Designing a nanobody against a DUF1292 protein

The nanobody covers a surface of the DUF1292 domain-containing protein from Negativicoccus succinicivorans that is built mainly from strands and loops, with a short stretch of helix. The strands offer aromatic and aliphatic side chains, while the loops are rich in acidic ones.

Target sequence: MNDTEVKERLAELGVVETEAEDEVLLVQDFADGRYAVITDSEGRAPETFAEELYWTLYADDGEFLWTVTIQDGAALADLLAAGAGDEDLITRMSDLRAKNTEEFLNRQ

Starting nanobody: EVQLVESGGGVVQPGGSLRLSCAASGSFSMVLATYWYRQAAGIERELIATIILGRLTKYVDSVKGRFTISRDNSENTMYLQMNSLRAEDTGLYYCAAVEYVLPFETKYWGQGTLVTVSS

This is the structural model for those sequences.
Amino acid sequence: MNDTEVKERLAELGVVETEAEDEVLLVQDFADGRYAVITDSEGRAPETFAEELYWTLYADDGEFLWTVTIQDGAALADLLAAGAGDEDLITRMSDLRAKNTEEFLNRQ
Amino acid sequence: EVQLVESGGGVVQPGGSLRLSCAASGSFSMVLATYWYRQAAGIERELIATIILGRLTKYVDSVKGRFTISRDNSENTMYLQMNSLRAEDTGLYYCAAVEYVLPFETKYWGQGTLVTVSS
């Protein structure tokens, strides 16, 4: 799946481009007011979806909650498509975060 | 080992203005958010302003239109411009930042700067 196809798929799955100053952010809103921002490793909208992405969850007031690293844009799209509503999706992301942490610790 | 240091607090009359600064003494890898909190006597610390990823701002309702959070281009210094100050704005003001270094998040806090709004 190329970057154009990934970007289109993410848009169909509810990821929207939001302008902030001179830049665009990729944002996913949830019904309870929480939202996630999807970035590259520098905190910017990704220029490619073939590299690791960072999905960061915030409370409605902007309080940071947690972040998870996702292998690439295709993996992100698959996670979003598998979610059966907001809480199921957020739980799947939290499970991935726990798995990533476990894998990191096991490599030490 | 990043340290955050607030400055700019002081005594001001109602309706006055103050500008707070929060300077970082090191470099962050990836900053997920930076914050201003305040704490009045006998009250839990309250989040009042946020910059998410250096560009998306959020405010608690009680300060909207009166306070403005901003940062310089280097992201080493964050500011809080406080206008139309009220007695209820009195308190200790803290900055904070959240850094991500895979797979861990770390929150850093400043020591606080005191703002007193009184006649």

All the structures and effects described here are computed from predictions of the interface, and none is measured. Each mutant is made from and compared with the parent, the best design up to that point. Numbering is sequential along each chain, with no antibody scheme, and residues belong to the binder unless marked as the target's.

1. Tyr35Gln leaves computed binding about the same. In CDR1, the tyrosine lies against target Glu63 and hydrogen-bonds to the backbone of target Phe64, whereas glutamine only grazes them. A new contact between framework Leu47 and target Asp61 may offset the loss. The parent keeps its tyrosine.

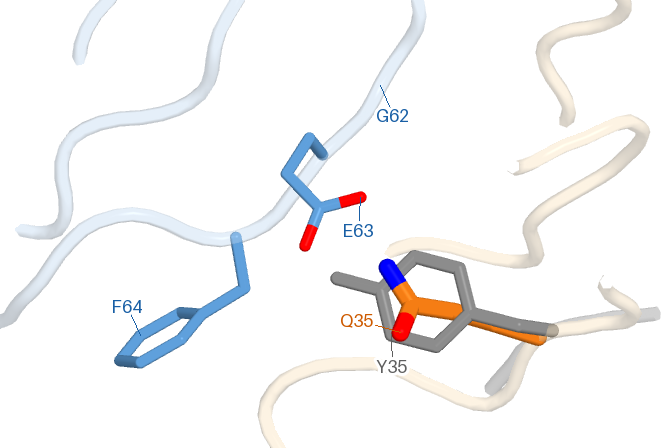
Tyr35Gln beside target Gly62, Glu63 and Phe64, with the old side chain in gray, the new one in orange and target residues in blue. These views use one predicted model apiece and draw its polar contacts as dashes; a bond that most other predictions lack is treated as absent in the text.

2. Leu53Tyr with Val98Phe sends computed binding far down. In the parent, Leu53 of CDR2 rests on target Val37 and Thr39, and Val98 of CDR3 on target Phe64. The aromatic rings may be too bulky, but the mutant cannot be placed reliably, so its contacts offer no explanation.

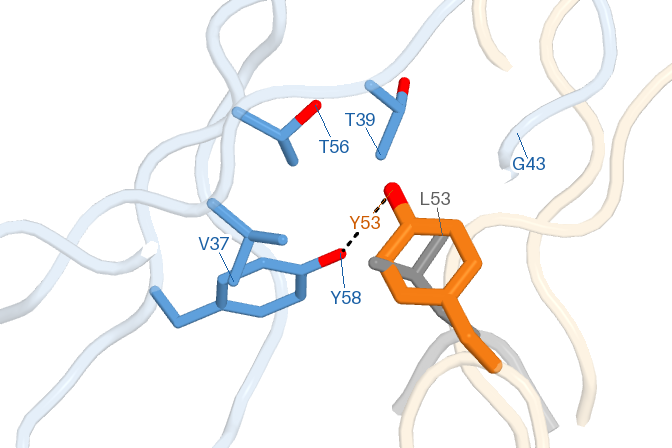
Leu53Tyr with target Val37, Thr39 and Tyr58.

3. With Leu56Asp, computed binding goes up. This CDR2 position leaves target Leu25, meets target Ala20 and hydrogen-bonds to the backbone of target Glu21. The Leu53 backbone also gains a bond to target Tyr35. These gains plausibly outweigh the repulsion between the aspartate and target Glu21. The mutant becomes the parent.

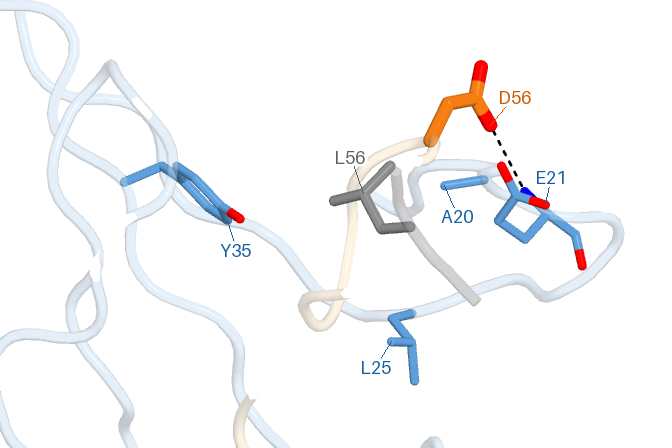
Leu56Asp near target Ala20, Glu21 and Leu25.

4. Leu53Trp and Thr57Lys together lower computed binding sharply. Tryptophan touches target Gly43 but gives up the leucine's contacts with target Tyr35, Val37 and Tyr58. Lys57 forms a salt bridge with target Glu21, while Asp56 loses its bond there. A poor fit for the large ring is a reasonable suspicion, though neither mutation is tested alone.

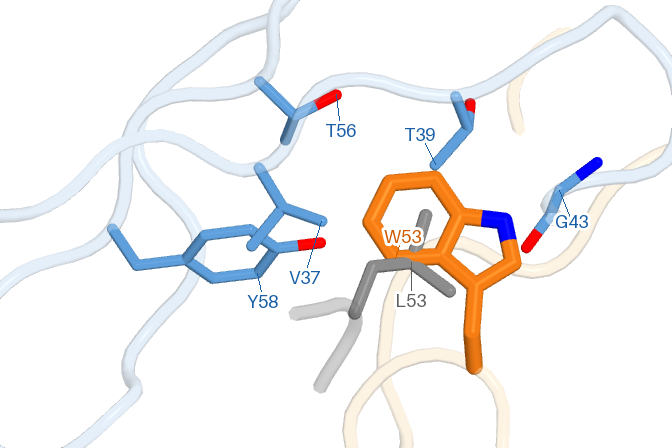
Leu53Trp near target Val37, Gly43 and Tyr58, with the old binder superposed on the new pose.

5. Thr50Ile plus Asp56Glu brings computed binding down. In CDR2, Ile50 gains packing against target Gly62, but Glu56 lacks the aspartate's bond to target Glu21 and makes little contact. The Leu53 backbone also loses its bond to target Tyr35. The added packing apparently does not repay these losses.

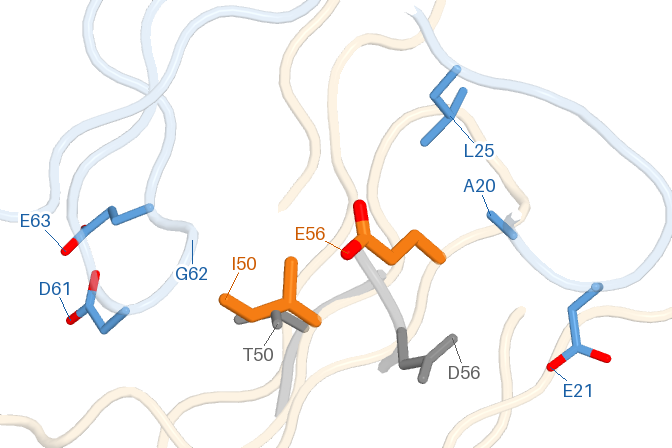
Asp56Glu and Thr50Ile with target Ala20, Glu21, Leu25 and Gly62.

6. Combining Asp56Leu, Lys58Arg and Leu102Pro raises computed binding. The restored Leu56 lies on target Ala20 and Leu25, and its neighbour Arg55 regains a salt bridge with target Glu23. Position 58 trades a bond to the backbone of target Asp60 for packing against target Asp61. In CDR3, position 102 moves from target Thr69 to target Tyr54, and proline may also stiffen the loop. The credit cannot be divided, and all three pass into the new parent.

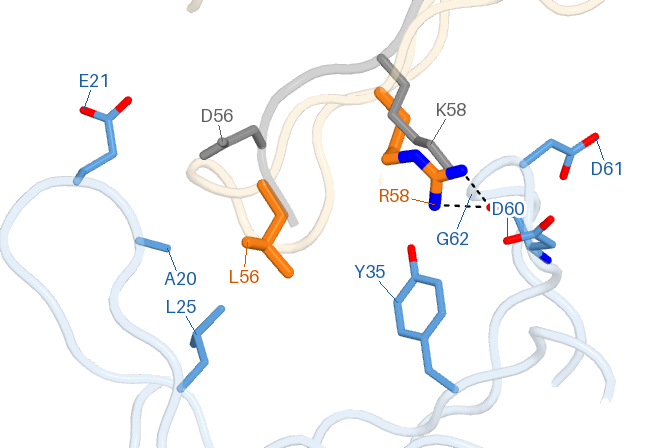
Lys58Arg and Asp56Leu with target Ala20, Leu25, Asp60 and Asp61.

7. For Met30Phe, Arg55Ala and Glu105Pro, computed binding falls. In CDR1, Phe30 keeps the methionine's partners, target Glu42, Gly43 and Tyr54. Ala55 forfeits the salt bridge to target Glu23, while Pro105 in CDR3 loses one to target Arg97 and a bond to the backbone of target Thr67. Tyr100 also loses its bond to the backbone of target Thr69. Any of these losses could contribute.

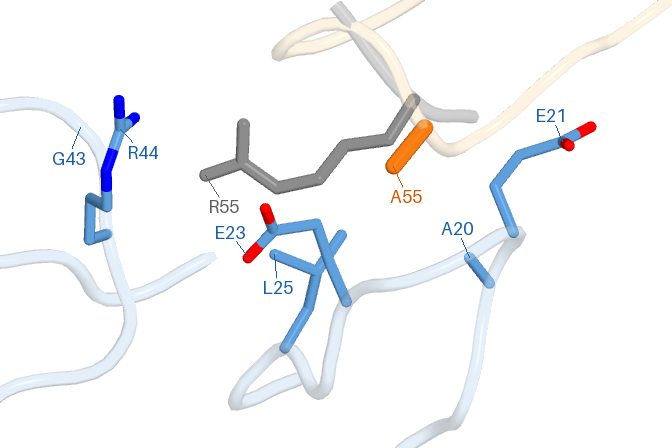
Arg55Ala among target Ala20, Glu23, Leu25 and Gly43.

8. Met30Ile, Arg58Lys and Pro103Leu cause a large drop in computed binding. Ile30 shifts from target Gly43 and Tyr54 toward target Ser41, and Lys58 touches target Tyr35 and Asp61. On the helix, Leu103 keeps target Phe104 but exchanges target Thr101 for target Asn100. Branching near the backbone at position 30, or a looser CDR3 without Pro103, could be responsible.

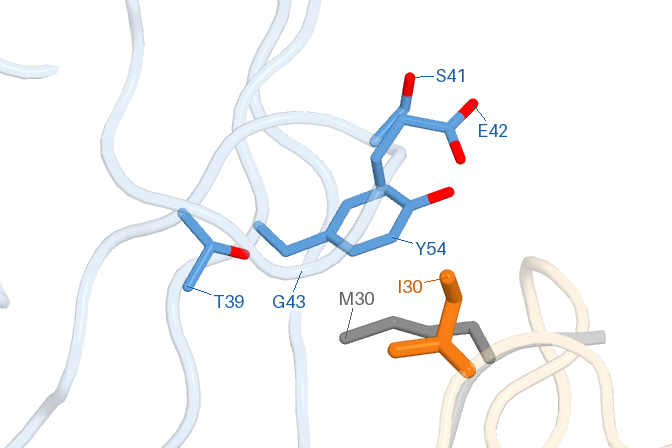
Met30Ile beside target Ser41, Glu42, Gly43 and Tyr54.

9. With Met30Lys, Arg55Ile and Tyr100Arg, computed binding goes down steeply. Lys30 pairs with target Glu42 but leaves target Gly43 and Tyr54. Ile55 keeps packing without the salt bridge, and Arg100 still reaches target Tyr54 and Thr67 but loses the bond to the backbone of target Thr69. A new charge pair on this acidic target is evidently too little to rescue the combination.

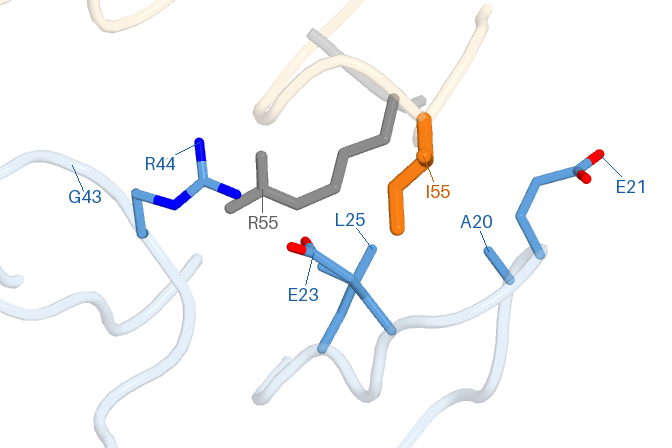
Arg55Ile with target Ala20, Glu21, Glu23 and Leu25.

10. Met30Arg paired with Tyr35Met reduces computed binding. Arg30 only brushes target Tyr54. Met35 finds no lasting partner, where the tyrosine bonds to the backbone of target Gly62 and Phe64. Leu32 also loses its backbone bond to target Tyr58, suggesting that CDR1 as a whole sits less well.

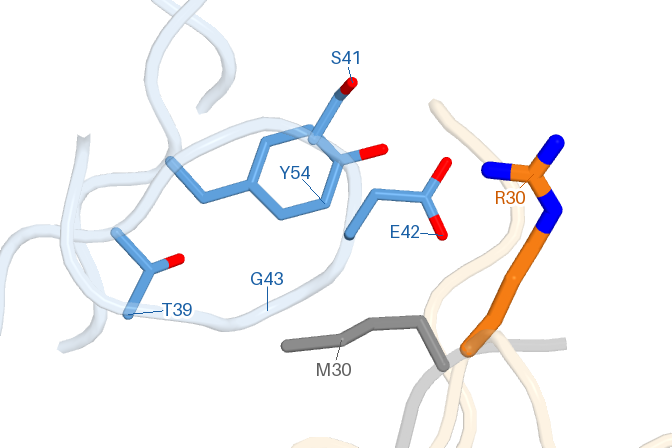
Met30Arg near target Glu42, Gly43 and Tyr54.

11. Leu32Asp with Pro103Ile drives computed binding far down. The parent sets Leu32 against target Phe64, and Pro103 against target Thr101 and Phe104. Placing a carboxylate against an aromatic surface is likely to be costly, but the mutant's predicted arrangement is too uncertain to confirm this.

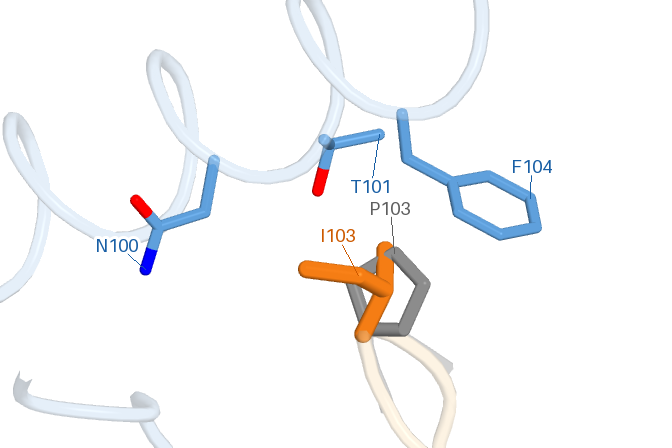
Pro103Ile at target Asn100, Thr101 and Phe104.

12. Ile52Leu and Phe104Thr lower computed binding greatly. In CDR2, Leu52 retains target Tyr35, Tyr58 and Gly62 as partners. In CDR3, the small threonine loses the phenylalanine's hold on target Thr101 and Phe104. Lost aromatic packing on the helix seems the likelier cause, although the altered shape at position 52 may matter too.

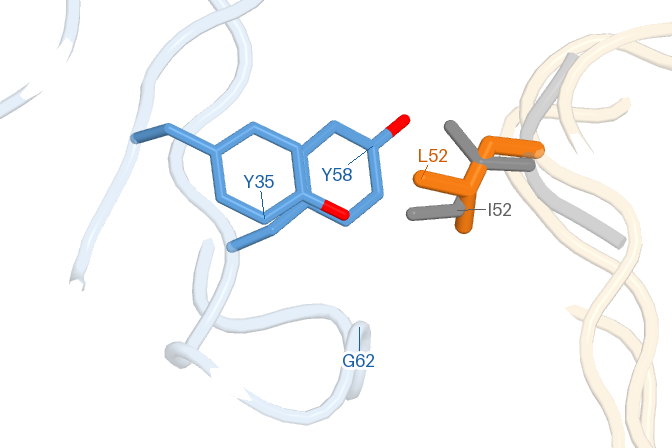
Ile52Leu against target Tyr35, Tyr58 and Gly62.

13. Met30His alone takes computed binding down. Methionine lies across target Glu42, Gly43 and Tyr54, while histidine merely skims target Ser41. A flexible, nonpolar chain seems to follow this surface better than a polar ring.

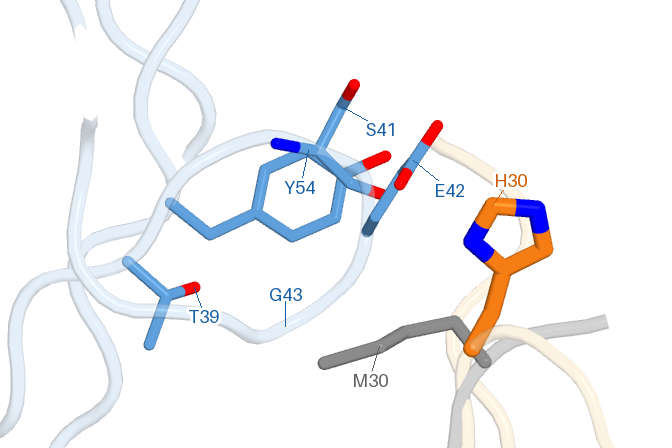
Met30His with target Ser41, Glu42, Gly43 and Tyr54.

14. After Arg55Ile, computed binding is essentially unchanged. Isoleucine gives up the salt bridge to target Glu23 and the bond to the backbone of target Gly43, yet covers target Ala20, Glu23 and Leu25. That packing, with relief from repulsion by target Arg44, may compensate. The result points toward the other mutations as the trouble in mutant 9. The parent retains Arg55.

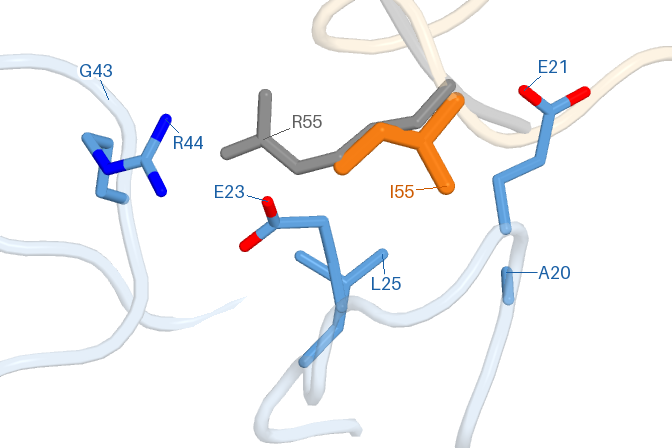
Arg55Ile among target Glu23, Leu25, Gly43 and Arg44.

15. Leu32His makes computed binding fall sharply. Histidine meets target Tyr54 and hydrogen-bonds to target Thr56, but the packing against target Phe64 and the backbone bond to target Tyr58 disappear. The new polar contact appears a poor exchange for those that seat CDR1.

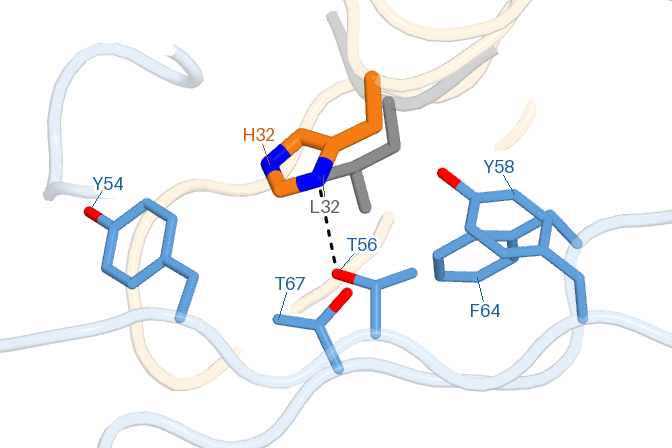
Leu32His with target Tyr54, Thr56, Tyr58 and Phe64.

16. Tyr100Gln produces a large decline in computed binding. Glutamine still touches target Tyr54 and Thr67, but hydrogen bonding to target Thr69 is gone, as is the bond from Glu105 to the backbone of target Thr67. Tyrosine probably suits this strand because it combines a broad packing face with a well-placed polar group.

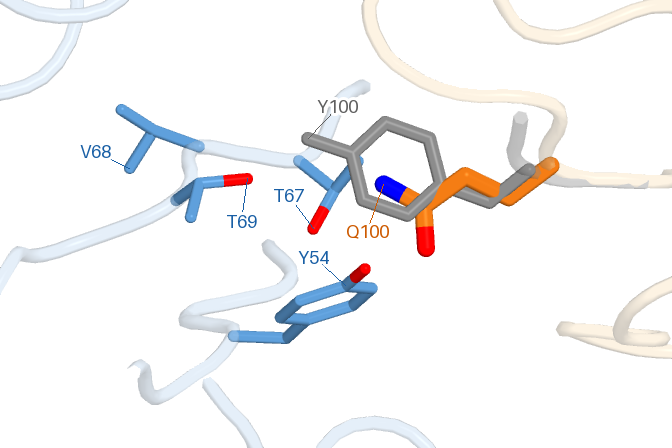
Tyr100Gln beside target Tyr54, Thr67 and Thr69.

17. Met30Leu with Glu105Ser moves computed binding up. Leu30 holds target Gly43 and Tyr54 while releasing target Glu42. Ser105 stays on target Phe64 without the glutamate's links to target Thr67 and Arg97. Elsewhere, Tyr35 gains packing against target Gly62, and Leu53 against target Gly43. Closer packing or less negative charge facing an acidic target may help. Both mutations enter the parent.

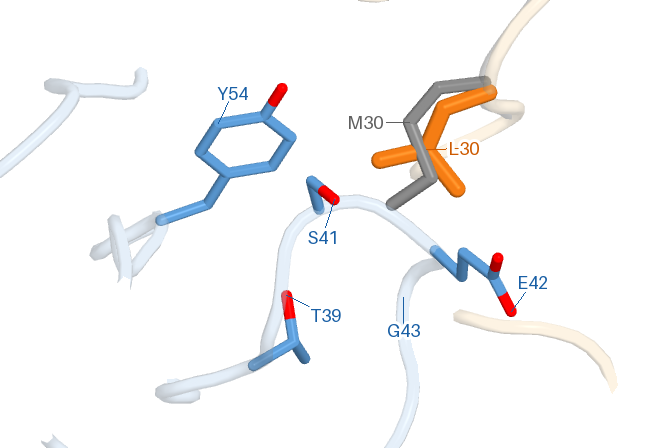
Met30Leu near target Glu42, Gly43 and Tyr54.

18. With Ala33Asn, computed binding drops a long way. This CDR1 alanine scarcely reaches target Tyr58, whereas asparagine presses against it and forms a hydrogen bond. Meanwhile the Leu32 backbone loses its own bond to that tyrosine, so the larger side chain appears to displace a more useful interaction.

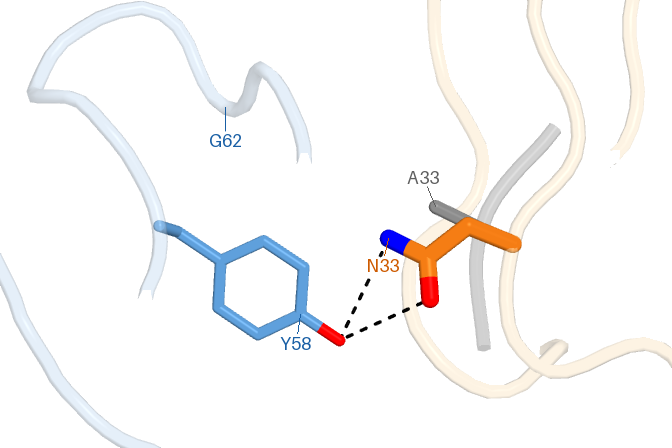
Ala33Asn beside target Tyr58 and Gly62.

19. Ile52His plus Arg58Trp lowers computed binding. His52 keeps the isoleucine's partners and adds hydrogen bonds to target Tyr35 and the backbone of target Gly62. Trp58 rests on target Asp61, which the arginine only grazes in this parent. The cost may lie in burying a polar ring, or in packing lost elsewhere, including that of Leu53 on target Val37.

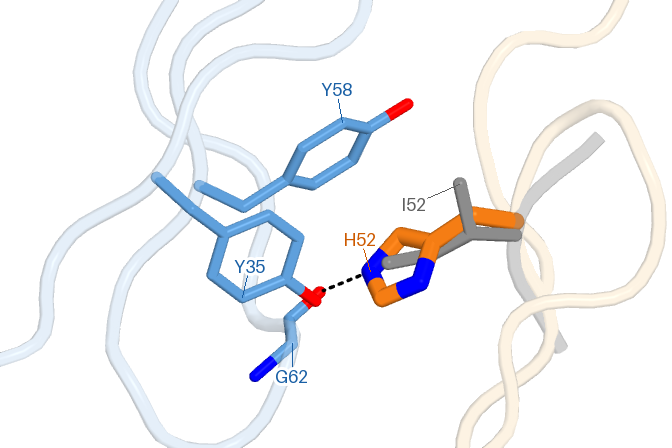
Ile52His with target Tyr35, Tyr58 and Gly62.

The best design is mutant 17, whose computed binding is far above that of the start and whose interface is predicted with confidence. It carries Met30Leu, Lys58Arg, Leu102Pro and Glu105Ser, with position 56 back at leucine.

Final nanobody: EVQLVESGGGVVQPGGSLRLSCAASGSFSLVLATYWYRQAAGIERELIATIILGRLTRYVDSVKGRFTISRDNSENTMYLQMNSLRAEDTGLYYCAAVEYVPPFSTKYWGQGTLVTVSS

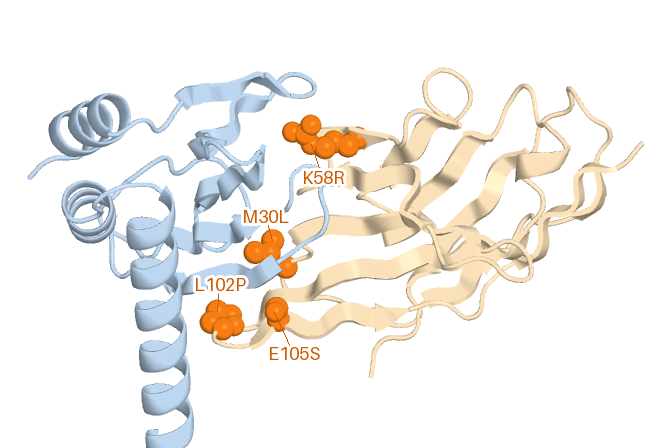
The final complex, with the target in pale blue, the binder in pale orange and side chains that differ from the start as orange spheres.

Against this target, the predictions favor nonpolar side chains of moderate size on the strands, supported by well-placed hydrogen bonds. In CDR1, that means leucine or methionine at position 30 against target Gly43 and Tyr54, and Leu32 against target Phe64. A small residue at position 33 appears to preserve the bond from the Leu32 backbone to target Tyr58. In CDR2 they favor aliphatic Ile52 and Leu53, and in CDR3 they favor Tyr100 bonded to target Thr69, with Pro103 and Phe104 on the helix. The evidence for positions 52, 53, 103 and 104 comes only from combined mutations, as does that for Arg58, Pro102 and Ser105.

There is more freedom at position 35, which accepts glutamine, at position 55, which accepts isoleucine, and at position 56, where aspartate and leucine each appear in an improved design. The predictions disfavor polar or charged residues at positions 30 and 32, asparagine at position 33, designs with a large ring at position 53, and loss of the aromatic ring at position 100 or 104. An added hydrogen bond or salt bridge is not expected to help by default, since its value depends on the contacts it displaces.